# Minibinder mutations against a Bacillota UDP-N-acetylbacillosamine N-acetyltransferase

Target, UDP-N-acetylbacillosamine N-acetyltransferase: MMNNLLILGAGGHGRVVRETAEAMKFFPRIDFLDDNSEIAIGKLNKFHKFTNEYNYAFVAIGNNLLREKWMNQIQNLFKLPVLIHPISYISPTANICDGTIICAGAIINTNSTIGKGSIISIGAKIDHDCIIGNYTHINAGAIVKSNTIVDDFIKVDAGVIFSG

Starting minibinder: MSKKKNPLNELQEALLAFNDLVEFLAEEVKDEELEKEGEEVQFEAFERFLEILQTNDPEEKARQYRELAEYVREAKEEFKKRI

Backbone model:
């Protein structure tokens, strides 16, 4: 059983995802699929060829709807982990669903829930008792104020203080 | 060499214990069969961690994180006795 990670998407976000996964030190090998990158080991639509060598996969595509599309195609073939940068802070009471990344310096406070396939970018801060939906993008340095619901597919722009 | 008390929360303690085991297995274990056993422990521990992330009861989550850290640390100590 190979505990390797296959990352779908080798663009700028893909390299952030790889760096985060490397920092976690959970995955013996981390490789890309991408349609246009020379560092990829295959095209995105060839993911089914890698199920025997890679237990885990992660969709590293910035567009929220496209990220959902790829997650739906691969979720029954691969385990979709949560990726957490070691210098983030996550309350032990927070719930975080599969396929979500918590980037360097992000903070997830007490009782907050982060849906599946979401991007919590560098330095983003989710205060207490928030409900962050599926396939969201809370961009760099954004602040989601306490007791806020962020609906599925919402992108909160970098540095914004969001309260609904 | 610092002996400062580090007030990591239960989630952080579990991740630290896991990372420590992974580094130990990669650097210190040479026996092929023991390495395979280590990989199985590593896989089980990470799967447990992912499940705890979605456990709703806060007291249960904290308890499960502490148990996971203990399991991983004990597993590392057992591997150390066998090398």
């Amino acid at each position: 059983m190979m505990n390797n990670l296959l990352i779908l998407g080798a663009g700028g976000h893909g390299r952030v995802v790889r760096e985060t996964a490397e920092a976690m030190k959970f995955f013996p090998r981390i490789d890309f699929l991408d349609d246009n990158s020379e560092i990829a080991i295959g095209k995105l639509n060839k993911f089914h060829k890698f199920t025997n060598e890679y237990n885990y996969a992660f969709v590293a595509i910035g567009n929220n709807l496209l990220r959902e599309k790829w997650m739906n195609q691969i979720q029954n073939l691969f385990k979709l982990p949560v990726l957490i940068h070691p210098i983030s802070y996550i309350s032990p009471t927070a719930n975080i669903c599969d396929g979500t990344i918590i980037c360097a310096g992000a903070i997830i406070n007490t009782n907050s829930t982060i849906g599946k396939g979401s991007i919590i970018s560098i330095g983003a801060k989710i205060d207490h008792d928030c409900i962050i939906g599926n396939y969201t993008h809370i961009n760099a340095g954004a602040i989601v104020k306490s007791n806020t619901i962020v609906d599925d597919f919402i992108k909160v722009d970098a540095g914004v203080i969001f309260s609904g | 060499m610092s002996k400062k008390k580090n007030p990591l929360n239960e989630l952080q303690e579990a991740l630290l214990a896991f990372n420590d085991l992974v580094e130990f297995l990669a650097e210190e274990v040479k026996d092929e069969e023991l390495e395979k056993e280590g990989e199985e422990v590593q896989f089980e521990a990470f799967e447990r961690f992912l499940e705890i992330l979605q456990t709703n009861d806060p007291e249960e989550k904290a308890r499960q994180y502490r148990e996971l850290a203990e399991y991983v640390r004990e597993a590392k100590e057992e591997f150390k006795k066998r090398i």

All structures and changes in binding described here came from computation, not experiment.

## 1. Q12K

Q12K was expected to be a much weaker binder than the starting design. Q12, in binder helix 1, had rested against target Y89, and the variant could not be placed reliably on the target. A positive charge may have been poorly accommodated near this largely nonpolar loop.

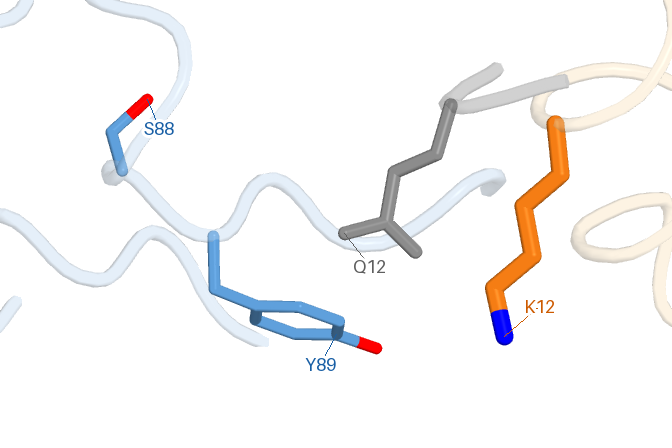
Q12K near target S88 and Y89, with the old side chain in gray, the new one in orange and target residues in blue. Throughout, dashed lines are the polar contacts of just the one model drawn; some don't hold up in repeat predictions, and the text doesn't count them.

## 2. N9D+N19D

The calculation strongly disfavored N9D+N19D. In binder helix 1, N9 had hydrogen-bonded to the backbone of target I90 and contacted P92, while N19 only grazed target M24. No dependable complex emerged. Aspartate adds negative charge and lacks asparagine's hydrogen-bond donor, which could have mattered at either position.

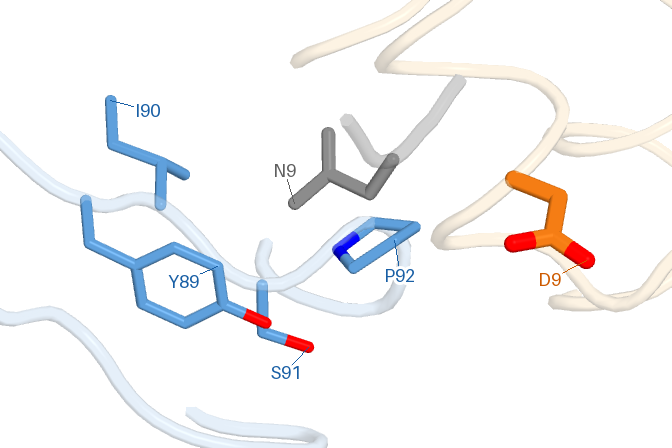
N9D beside target Y89, I90, S91 and P92.

## 3. F43I+N56T

F43I+N56T was expected to be a stronger binder and became the current lead. In binder helix 2, F43 had contacted target N3 and Y56, whereas the smaller I43 kept only N3. In the binder loop after that helix, N56 had hydrogen-bonded to target N95, which T56 merely brushed. These reduced contacts did not explain the gain, and neither mutation could be credited alone.

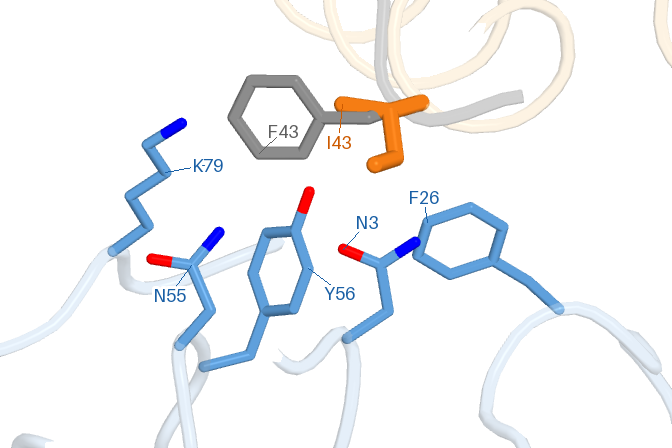
F43I among target N3, F26, N55, Y56 and K79.

## 4. E23A+I43L

Relative to the current lead, E23A+I43L was disfavored by the calculation. E23, in binder helix 1, had formed a salt bridge with target K25, and binder I43 had lain against target N3. The variant's placement was uncertain. Alanine cannot pair with lysine, a plausible cost, although leucine's different branching may also have contributed.

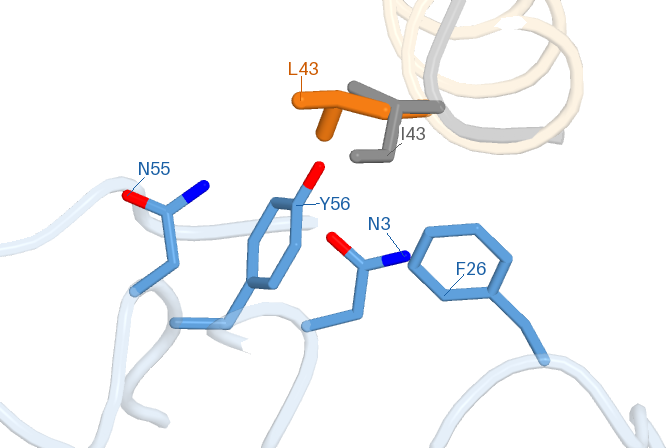
I43L near target N3, F26, N55 and Y56.

## 5. F18M+Q42N

A much weaker binder was expected from F18M+Q42N. Binder F18 in helix 1 and Q42 in helix 2 had both leaned on target F26, and no reliable binding mode was found without them. Replacing a rigid ring with a flexible chain and shortening the glutamine may each have loosened the fit around F26.

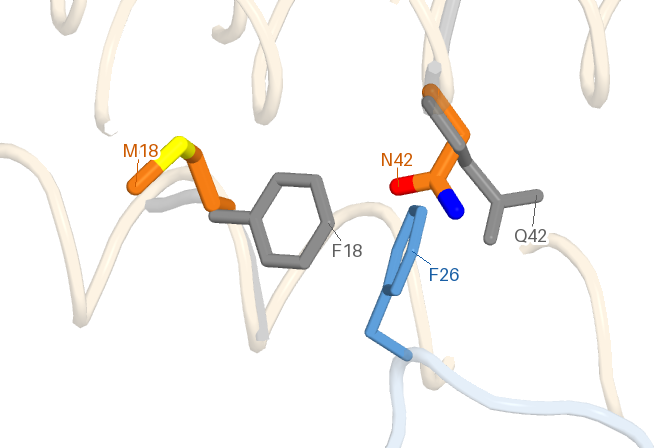
F18M and Q42N around target F26, with the variant overlaid on the earlier design's pose.

## 6. E23I

E23I was strongly disfavored by the calculation. It removed the binder carboxylate that paired with target K25 and left the complex poorly defined. As a lone mutation, it suggested that the charge pair mattered in this lead, although isoleucine's branching could also have strained helix 1.

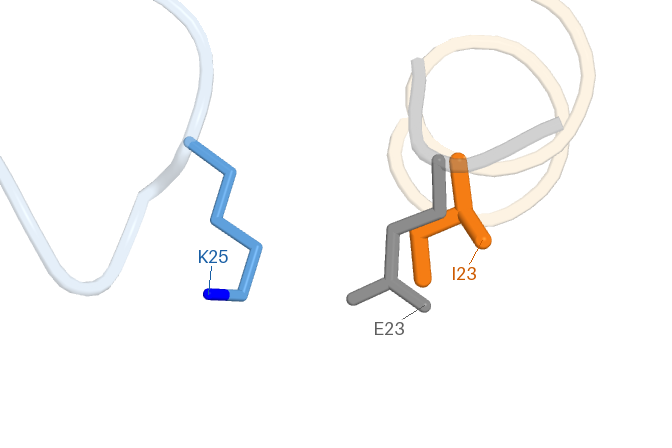
E23I next to target K25.

## 7. L53I

Though conservative, L53I was expected to be a far weaker binder. L53, in binder helix 2, had nestled against target V82 and I96, and its backbone had hydrogen-bonded to that of I96. The variant had no trustworthy docked structure. Moving the branch closer to the main chain may have disturbed both the packing and that close backbone approach.

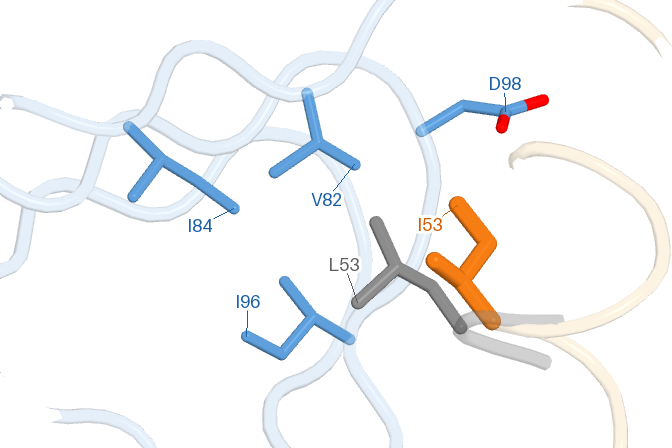
L53I near target V82, I84, I96 and D98, with the variant overlaid on the earlier design's pose.

## 8. F18L+E47V

The calculation weighed heavily against F18L+E47V. Binder F18 had contacted target F26, while E47 in helix 2 had made a hydrogen bond to target Y56 and a salt bridge with K79. No reliable complex was obtained. Valine can make neither polar interaction, but the loss of the F18 ring could have shared responsibility.

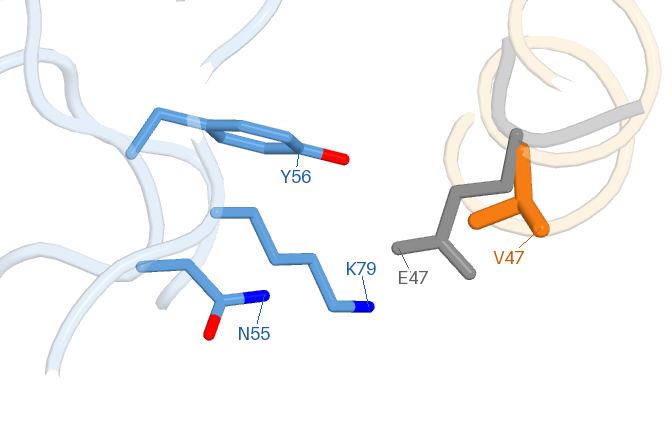
E47V facing target N55, Y56 and K79.

## 9. F46M+T56V

F46M+T56V was expected to be a much weaker binder. F46, in binder helix 2, had filled a hydrophobic pocket formed by target M24, F26, F27, Y56 and P81, whereas binder T56 was only marginally in contact with target N95. The variant's position could not be established. Losing the ring seemed the likelier cause, though the mutations were not separated.

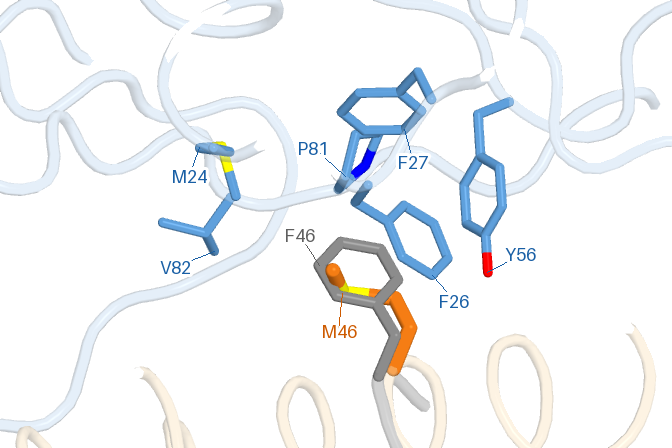
F46M among target M24, F26, F27, Y56, P81 and V82.

## 10. E10D+E23L

E10D+E23L was disfavored by the calculation. In binder helix 1, E10 had only skimmed target P92, while E23 had supplied the salt bridge to target K25. The binding mode was again uncertain. Every uncharged replacement for E23 had accompanied a predicted loss, consistent with a role for its charge, although E10D could have contributed here.

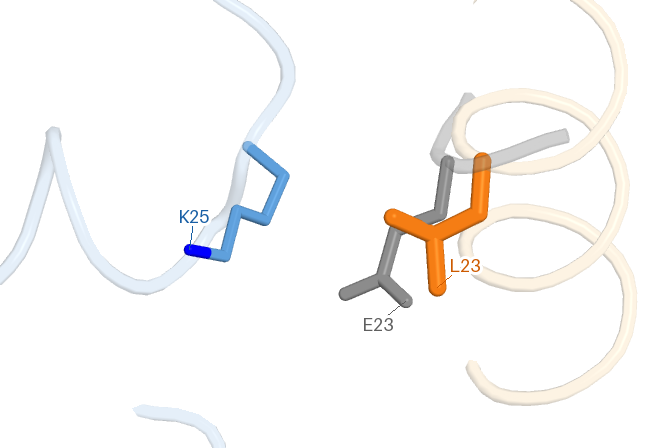
E23L beside target K25.

## 11. L11M+E47W

Binding was expected to be far weaker with L11M+E47W. L11, in binder helix 1, had sat against target I90 and P92, and binder E47 had engaged target Y56 and K79. No credible arrangement of the complex emerged. Tryptophan is bulky and cannot form the salt bridge, and any separate effect of the more flexible methionine was unresolved.

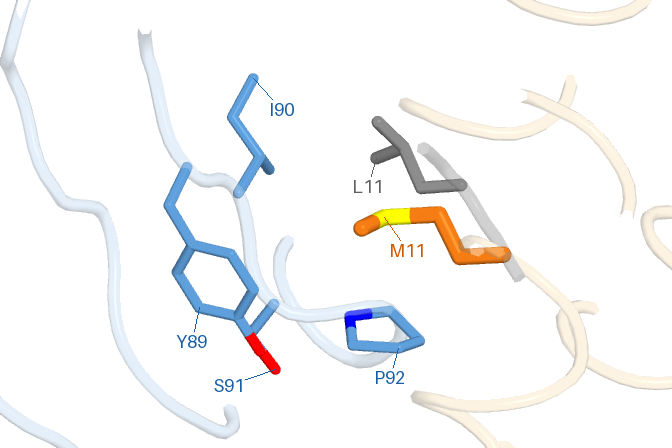
L11M near target Y89, I90, S91 and P92.

## 12. Q12M

Q12M was expected to be a much stronger binder and became the current lead, retaining F43I+N56T. Whereas binder Q12 had contacted target Y89, M12 lay against target I84. Binder N9 lost its hydrogen bonds to target Y89 and the I90 backbone, along with its P92 contact. Binder N6 took over the bond to I90, and both N6 and P7 met target P92.

This exchange suggested that helix 1 had shifted along the target. Methionine and lysine are both long and flexible, so the contrast with Q12K pointed to nonpolar character as the useful property.

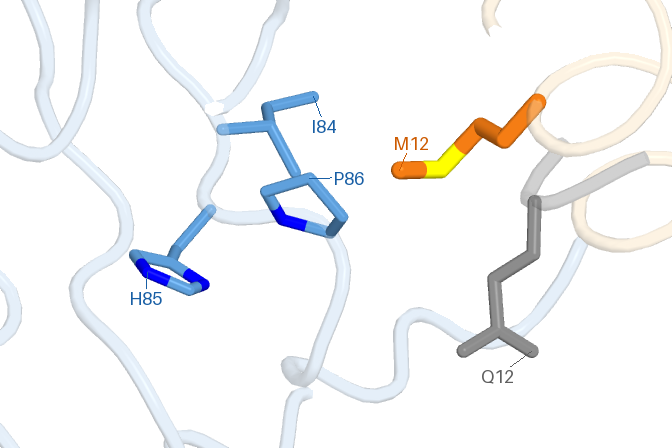
Q12M near target I84, H85 and P86, with the previous binder overlaid on the new pose.

## 13. E39A

The calculation was essentially indifferent to E39A, and the current lead was kept. E39, in binder helix 2, had touched target M1, while alanine made no persistent contact. This interaction with the target's N-terminus apparently contributed little.

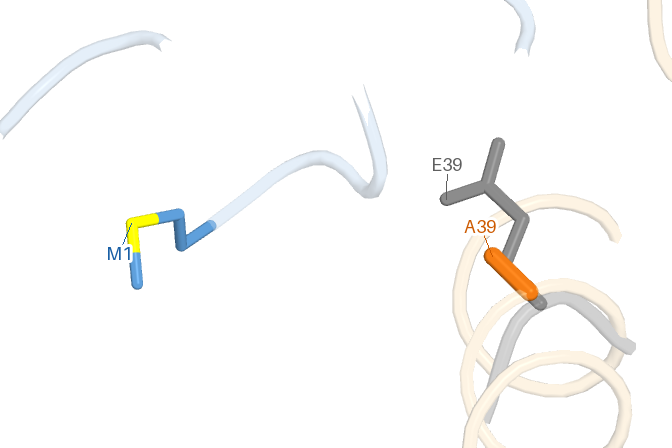
E39A next to target M1.

## 14. K61E

K61E was strongly disfavored by the calculation. K61, in binder helix 3, had lain along target P92 and T93 and hydrogen-bonded to N95 and the A94 backbone. The variant could not be positioned with confidence. Glutamate is shorter and cannot donate a hydrogen bond to a backbone carbonyl, which probably made it a poor match for this loop.

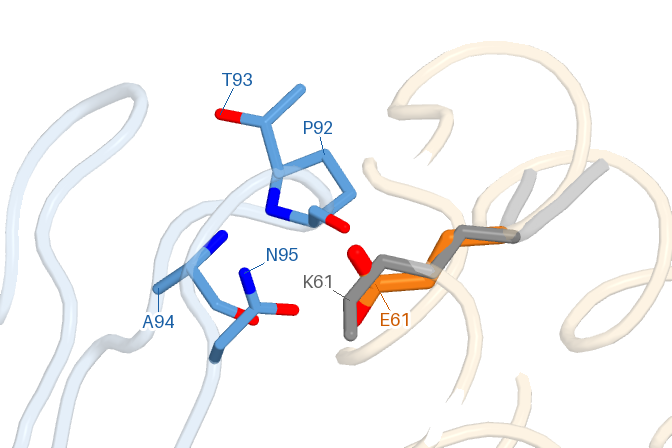
K61E beside target P92, T93, A94 and N95, with the variant overlaid on the earlier design's pose.

## 15. Q42R

Q42R was expected to be a weaker binder. Binder R42 preserved glutamine's contact with target F26 and added a hydrogen bond to the K25 backbone, while binder E39 gained one to target N3. The contacts did not account for the decline, although placing a positive charge near target K25 may have carried a cost.

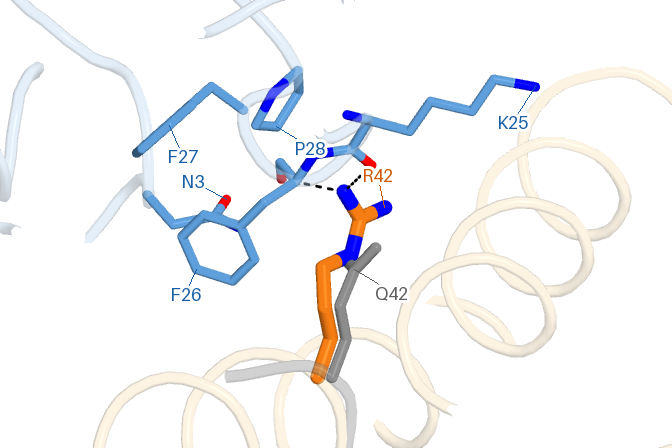
Q42R near target N3, K25, F26, F27 and P28.

## 16. E47V

On its own, E47V was strongly disfavored by the calculation. Binder V47 lost the salt bridge and packing with target K79, and the hydrogen bond to target Y56 gave way to a glancing contact. Binder I43 also lost touch with target F26. Together with the earlier valine and tryptophan variants, this supported a need for glutamate's polar interactions.

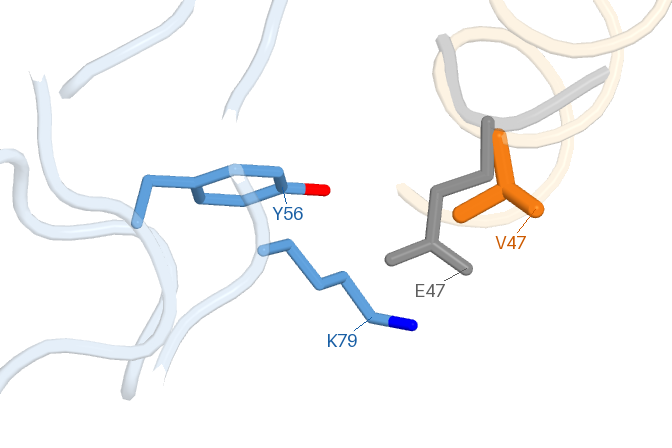
E47V opposite target Y56 and K79.

## 17. F46Y+P58K

F46Y+P58K was expected to bind about as well as the current lead and was not adopted. Binder Y46 stayed against target M24, F26, Y56 and P81, losing F27 but gaining a hydrogen bond to the V82 backbone. In binder helix 3, K58 rested on target T93, which proline had scarcely reached, while binder E39 lost target M1. The pocket appeared to accept either aromatic ring, though the mutations could have offset each other.

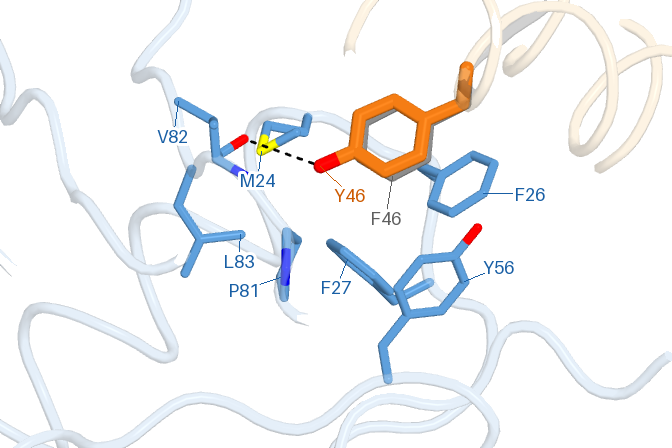
F46Y among target M24, F26, F27, Y56, P81, V82 and L83.

## Final design and target preferences

The best design was Q12M+F43I+N56T, which had a confidently modelled interface and was expected to be a much stronger binder than the starting design.

Final sequence: MSKKKNPLNELMEALLAFNDLVEFLAEEVKDEELEKEGEEVQIEAFERFLEILQTTDPEEKARQYRELAEYVREAKEEFKKRI

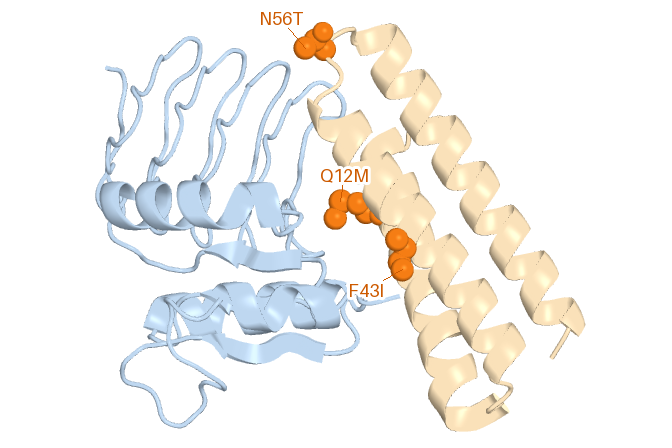
The final complex, with the target in pale blue, the binder in pale orange and side chains that differ from the start as orange spheres.

The predictions favored a hydrophobic center bordered by specific polar interactions. On the binder, this meant methionine at position 12 against target I84, an aromatic ring at 46 in the pocket around target F26 and P81, and leucine at 53 against target V82. At the edges, they favored binder E47 paired with target Y56 and K79, and binder K61 donating hydrogen bonds to target A94 and N95. An acidic partner for target K25 also appeared useful: binder E23 served before Q12M, and D20, never itself mutated, did so in the final model. I43 and T56 were favored only as a pair, and E39 appeared dispensable.

The calculations argued against lysine at binder position 12, isoleucine at 53, nonpolar residues at 47 and charge reversal at 61. They also disfavored removing E23 before the apparent shift of helix 1, and arginine at 42 despite its added hydrogen bond.